Student: The target is a GTPase from Haloferacales: MLLTDTVGFISDLPHWLVESFQSTLDSVYHADLVLLVVDASEPIKEMREKLVTSHDTLRDRNEAPLLTVFNKTDLIDDAELDEKRAALSGIAPNPIAVSGKTGDSVDQLRERVEAELPDWETERLVVPMADETMSLVSWVHDHAYVDTESYGSEQVILEFEARPAIIEQARARAADLTPVESA
The starting nanobody, numbered sequentially like the target, is: QVQLVESGGGLVQAGDSLRLSCAASGRAFRHHNYGWFRQALGKEREFVAVIGRLFGTTYYTDSVKGRFTISRDNAKNTVYLQMNSLKPEDTAVYYCARTRRIRPGSIPNPSQVDYWGQGTQVTVSS

The predicted pose of the binder on its target:
Amino acid sequence: MLLTDTVGFISDLPHWLVESFQSTLDSVYHADLVLLVVDASEPIKEMREKLVTSHDTLRDRNEAPLLTVFNKTDLIDDAELDEKRAALSGIAPNPIAVSGKTGDSVDQLRERVEAELPDWETERLVVPMADETMSLVSWVHDHAYVDTESYGSEQVILEFEARPAIIEQARARAADLTPVESA
Amino acid sequence: QVQLVESGGGLVQAGDSLRLSCAASGRAFRHHNYGWFRQALGKEREFVAVIGRLFGTTYYTDSVKGRFTISRDNAKNTVYLQMNSLKPEDTAVYYCARTRRIRPGSIPNPSQVDYWGQGTQVTVSS
């Protein structure tokens, strides 16, 4: 399991942070942010291989933003860290460096995680009653917190909360329904 | 629609304490940041305190640091403001707010608020 394997190398991060984040992201449909942790004391080649493998595993299954965390940065100097950030920037843009030696590293990770979490939005979606409409309704229930739903003879109205990427997908799916005939 | 309902305001003497509560509707409470703003008579609405959604990171306006404490209870969908050592200058209508962002060194402004409560009056007499 990708996060489990990567998190297994977070021995220097507080367990409460890992558990709190994993508890929040256990549901695939409700994940807000995914942390991808790699050991920065490893050679670049090995770091790249782990990053590529992790991205391949997440492909098409992960809708949440991804934050790459370089762990064990206390074992390398700043020049080596800068080299690794540059060499891996294509697959790991703007990674956060953490170390087990300083409390500042933990506080900085917390701040970065809160800054990277998407703002959730409230959406009201009005869709025509069509053959595909109930698939859309089911999809919204699977990916969002539905506050209200109303079924009329001609339309369905959903009010829900979700992150922006889910709202964009819901709108796109709604737009793909059979168009409402104009008079 | 998300609704925010404040309670706990009132008339007190300088030096007293009050605890404000804000009950939020909806199922996504834990995914949002919440704060308190206040508006004194004839003044613009100003930031008081904010609390983050994941780690409970808090920020306060300078005039209330050390006296006010914001907290949240995700199980009850409730945000609190404990106000100690109240001063007449704290007299205002206090508004609960759902805010969009928390960044170190940045103060949420009213334009970043998604939803406001109706407000609760706090009056601190000399």

Tutor: All structures and binding outcomes here are predictions, with no measurements behind them.

Student: The first round makes R53M and T57K in CDR2. R53 hydrogen-bonds to the target's L117 and P118 backbone, and T57 to its E114. Are they worth keeping?

Tutor: No, predicted binding declines sharply, and no reliable pose emerges. Methionine cannot replace arginine's hydrogen bonds, and lysine may be too long for threonine's place; either could be responsible.

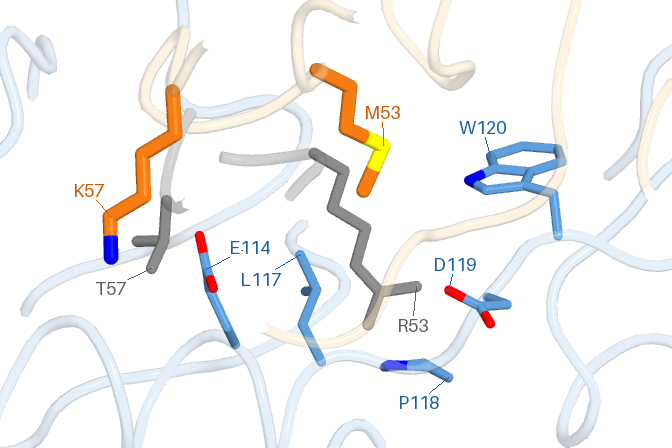
R53M and T57K near target E114, L117 and P118, with old side chains gray, new ones orange and target residues blue. Throughout, dashed lines are the polar contacts of just the one model drawn; the description keeps to bonds found in a majority of the models.

Student: Next come R101N and D114N in CDR3. R101 forms a salt bridge with target D119, while the binder's D114 has no lasting contact. Does the nanobody stick better?

Tutor: No, predicted binding stays roughly level, so the parent stands. N101 hydrogen-bonds to D119 and the target's A115 and L117 backbone, perhaps offsetting the lost salt bridge. N114 remains unengaged.

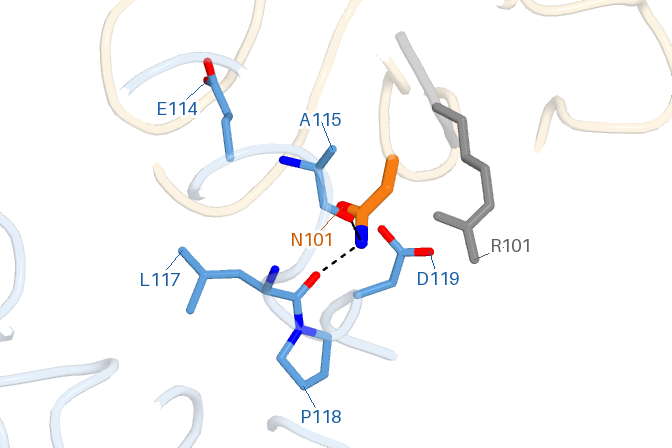
R101N beside target A115, L117 and D119.

Student: Are G26R, H31M and L54R harmful or helpful? In CDR1, G26 grazes target D147, and H31 lies against W120 and hydrogen-bonds to Y145. In CDR2, L54 rests on target E114 and L117.

Tutor: Very harmful, the prediction suggests, with no dependable placement. Losing histidine's polar ring or accommodating two long arginines could each be costly.

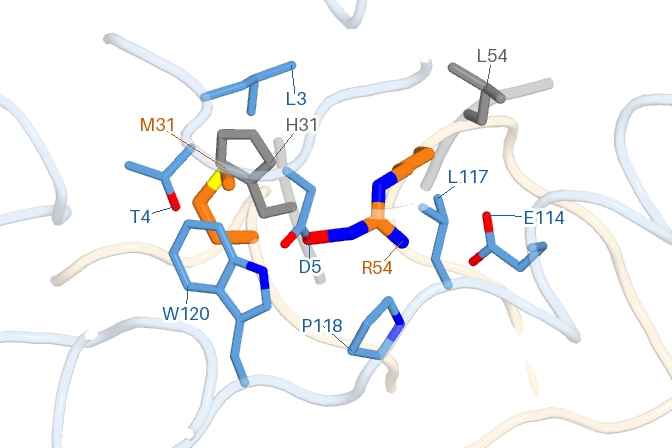
L54R and H31M near target E114, L117 and W120.

Student: Are G26S and R30Y an improvement on the parent? Besides G26's light touch on target D147, this concerns R30's hydrogen bond to target Y145.

Tutor: Yes, a predicted improvement, and both carry forward. S26 hydrogen-bonds to target E161, while Y30 finds no regular partner. A backbone bond to target E114 also passes from binder L54 to G56. Serine's hydroxyl suits a carboxylate and may explain the gain, though it isn't tested alone.

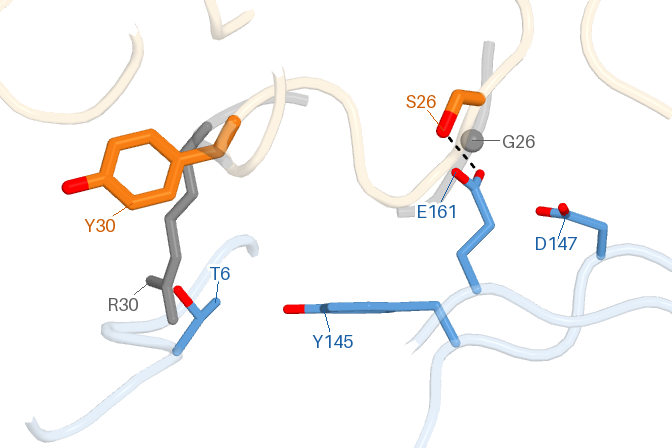
R30Y and G26S near target Y145, D147 and E161.

Student: Would G52N, R101N and Y115R be worth adopting? G52 skims target E114, R101 now bonds to target D119 and the E116 backbone, and binder Y115 hydrogen-bonds to target T122.

Tutor: Yes, modelled binding improves, making this the parent. N52 hydrogen-bonds to target E114, N101 bonds to D119 and the E114 and L117 backbone, and binder R115 only brushes T122. Small amides can both donate and accept hydrogen bonds, which probably suits this acidic stretch and its exposed backbone. The three share the credit.

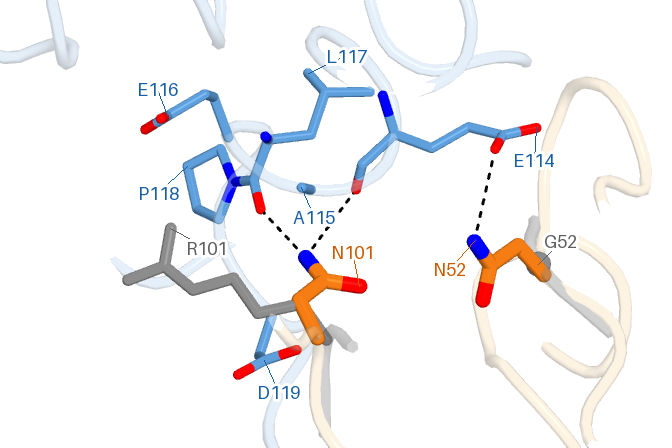
R101N and G52N beside target E114, L117 and D119.

Student: Do H31L and R53M tighten binding? H31 now hydrogen-bonds to target D5 and the L3 backbone, nestling against T4, W120 and Y145. R53 pairs with D5 while holding the L117 and P118 backbone.

Tutor: No, predicted binding is much worse, without a credible pose. Both replacements are nonpolar, which plausibly leaves D5 and those backbone groups without partners.

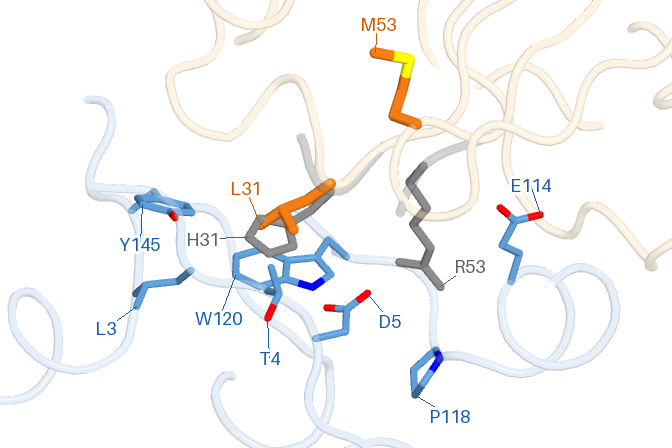
H31L and R53M laid onto the parent's pose, near target L3, D5 and P118.

Student: Do R27Y and H31M help or harm? R27 lies against target Y145, and H31 has the contacts just described.

Tutor: They are predicted to harm greatly, leaving the pose uncertain. Methionine cannot reproduce histidine's bond to target D5. Every replacement of H31 so far accompanies a steep fall, which suggests it matters, although other substitutions always come along.

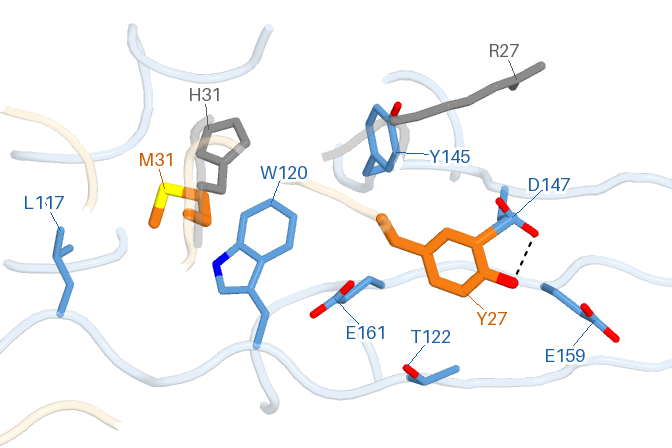
H31M and R27Y near target W120, Y145 and E161.

Student: Do A28W and N101L beat the parent? A28 sits against target W120, Y145 and E161, and N101 bonds to D119 and the nearby backbone.

Tutor: No, a predicted step backward. W28 spreads across target W120 and D142 through Y145, bonding to the A144 backbone, but the nanobody shifts and S26 loses target E161. L101 hardly reaches D119. Tryptophan's bulk may displace CDR1 while leucine gives up the amide's bonds.

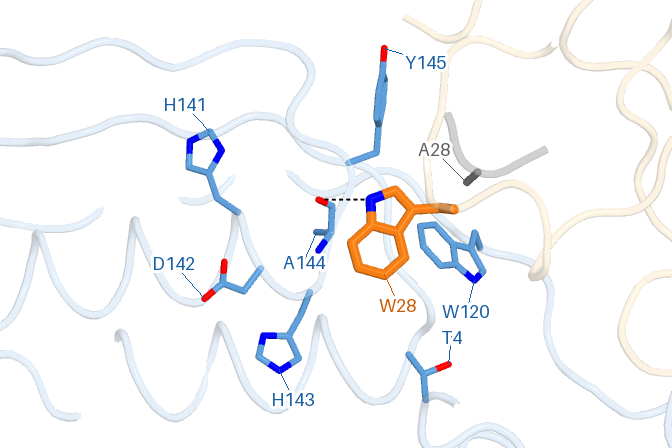
A28W near target W120, H143, A144 and Y145.

Student: Would you keep L54R and F55N? L54 now only skirts target V113, E114 and L117, while F55 presses against F21, R110, V113 and E114.

Tutor: No, computed binding drops steeply, and no trustworthy arrangement appears. Asparagine is probably too small and polar to cover the greasy patch at F21 and V113, though the arginine may contribute.

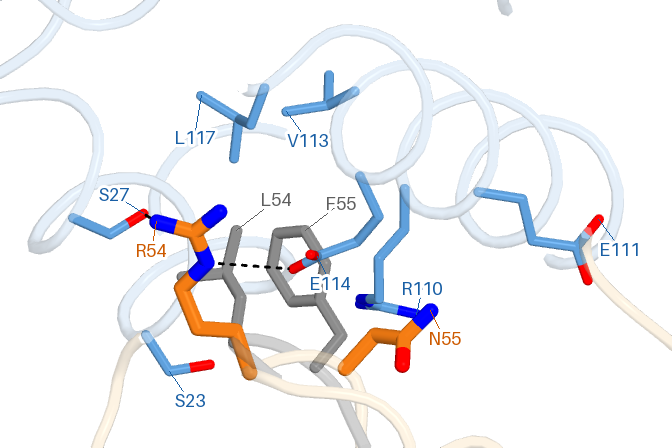
L54R and F55N near target R110, V113 and E114.

Student: Do R27W and N101D strengthen the grip? R27 leans on target Y145, and N101 bonds to target D119 and the E114 and L117 backbone.

Tutor: No, the predicted grip is far weaker, with the placement unresolved. Aspartate resembles asparagine in shape, but cannot donate those hydrogen bonds and would probably repel D119. Tryptophan's share is unclear.

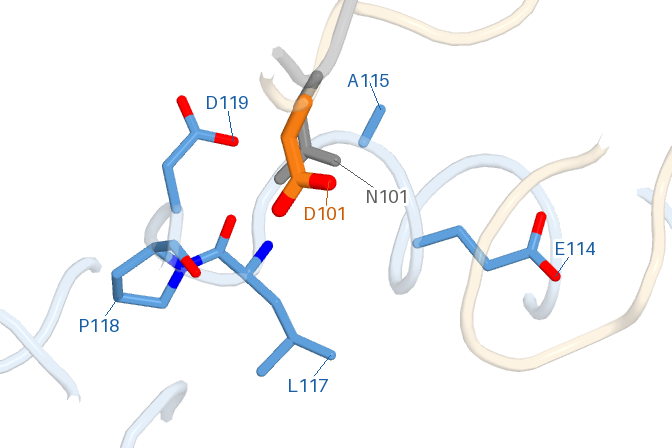
N101D laid onto the parent's pose, beside target E114, L117 and D119.

Student: Are R27E, R98S and I102F helpful or harmful? R27 contacts target Y145; in CDR3, R98 forms a salt bridge with target E161 and I102 grazes A115.

Tutor: Severely harmful, by the prediction, and no convincing complex forms. Removing two positive charges and adding a negative one likely suits this acidic surface poorly. Phenylalanine's effect cannot be separated out.

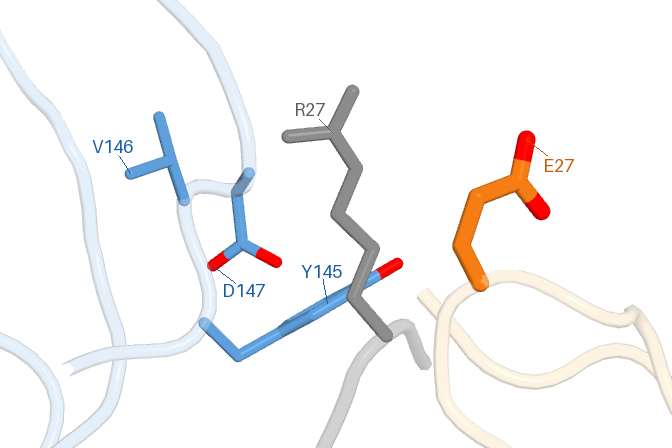
R27E near target Y145, V146 and D147.

Student: Do Y30F and F55L improve on the parent? Y30 just brushes target L3, while F55 covers F21, R110, V113 and E114.

Tutor: No, a large predicted step backward, with no settled pose. Since Y30 contributes little contact, F55L is the likelier cause. Leucine is hydrophobic too, so the patch may need a broad aromatic ring.

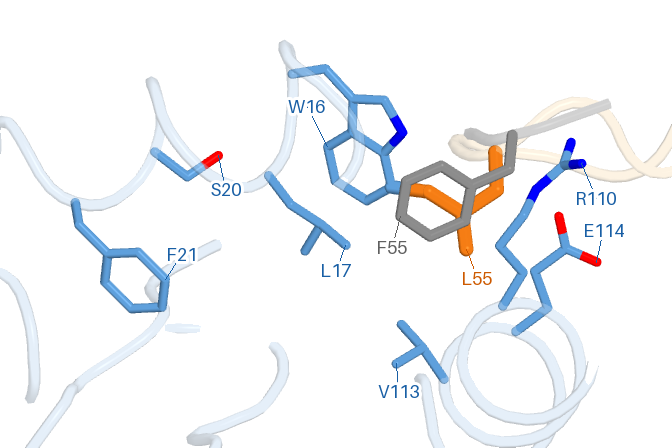
F55L near target F21, R110, V113 and E114.

Student: Are N101F and I102K worth taking? N101 holds target D119 and the neighboring backbone, and I102 lightly touches target A115.

Tutor: No, expected binding declines. K102 gains a salt bridge with D119, but F101 has no persistent contact, and binder H31 and R53 lose their bonds to target D5. One new charge pair apparently cannot repay those losses.

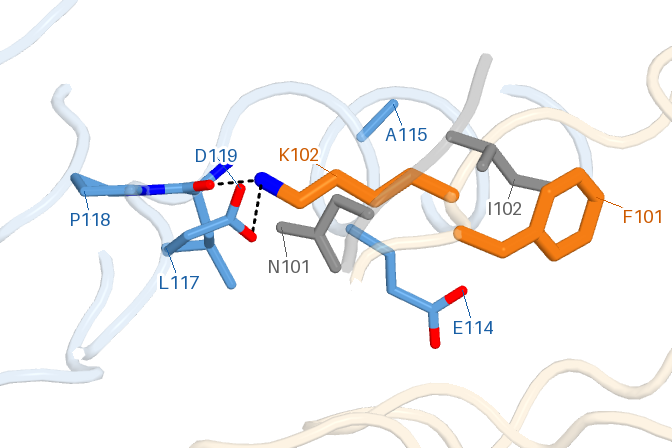
N101F and I102K near target A115, L117 and D119.

Student: Do R53V and I102W make it bind better? R53 links target D5 with the L117 and P118 backbone, while I102 skims A115.

Tutor: No, predicted binding is far worse. V53 falls out of contact, W102 scarcely meets target D119, and the pose shifts, pulling binder H31 from target L3, T4 and D5. Short, nonpolar valine probably cannot anchor the loop as arginine does.

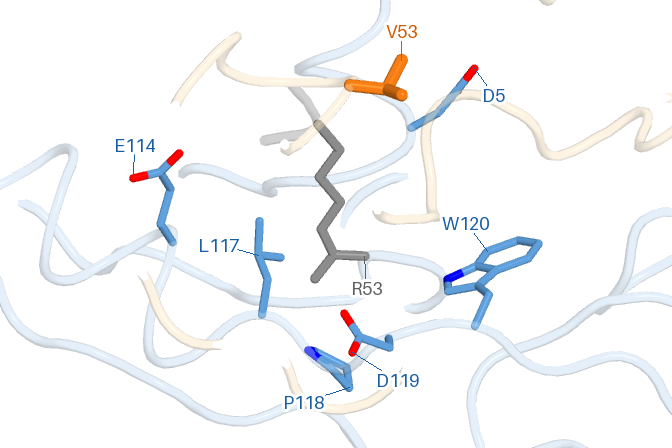
R53V near target D5, L117 and P118.

Student: Do R53K and Q112N harm or help? R53 has those same partners, and Q112, in CDR3, has no regular target contact.

Tutor: They help, according to the prediction, and both are kept. K53 retains the bond to the target's L117 backbone and forms a salt bridge with D119 instead of D5. Binder N101 adds a bond to the target's A115 backbone, while N112 stays unengaged. Lysine preserves the reach and charge that methionine and valine lack together, probably suiting this site, though Q112N could contribute indirectly.

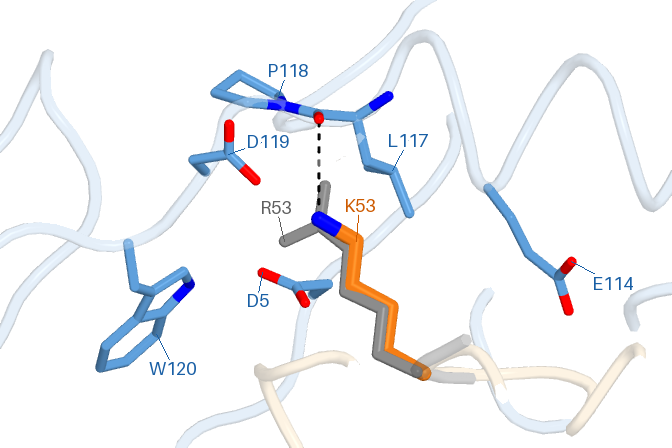
R53K near target D5, L117 and D119.

Student: Which design is best overall?

Tutor: That last one, carrying G26S, R30Y, G52N, R53K, R101N, Q112N and Y115R. It is predicted to bind far better than the start, with moderate confidence in its interface: QVQLVESGGGLVQAGDSLRLSCAASSRAFYHHNYGWFRQALGKEREFVAVINKLFGTTYYTDSVKGRFTISRDNAKNTVYLQMNSLKPEDTAVYYCARTRNIRPGSIPNPSNVDRWGQGTQVTVSS

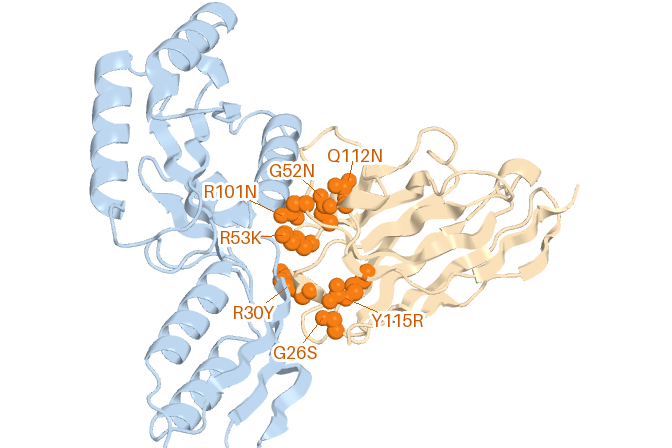
The final complex, target pale blue and binder pale orange, with side chains that differ from the start as orange spheres.

Student: What does this target want from a binder?

Tutor: The predictions favor hydrogen-bond donors and well-placed positive charges along the target's acidic stretch from E114 to D119, supplied by binder N52, K53, T57 and N101. They favor an aromatic ring at binder position 55 over target F21 and V113, and histidine at 31 between target D5 and W120. Target E161 is held by binder S26, H32 and R98, while R27 and a small A28 rest on target Y145.

They disfavor nonpolar side chains at binder positions 31, 53 and 101, acids at 27 or 101, bulk at 28, arginine at 54 and smaller replacements for F55. Since every round combines substitutions, each single-position preference remains an inference.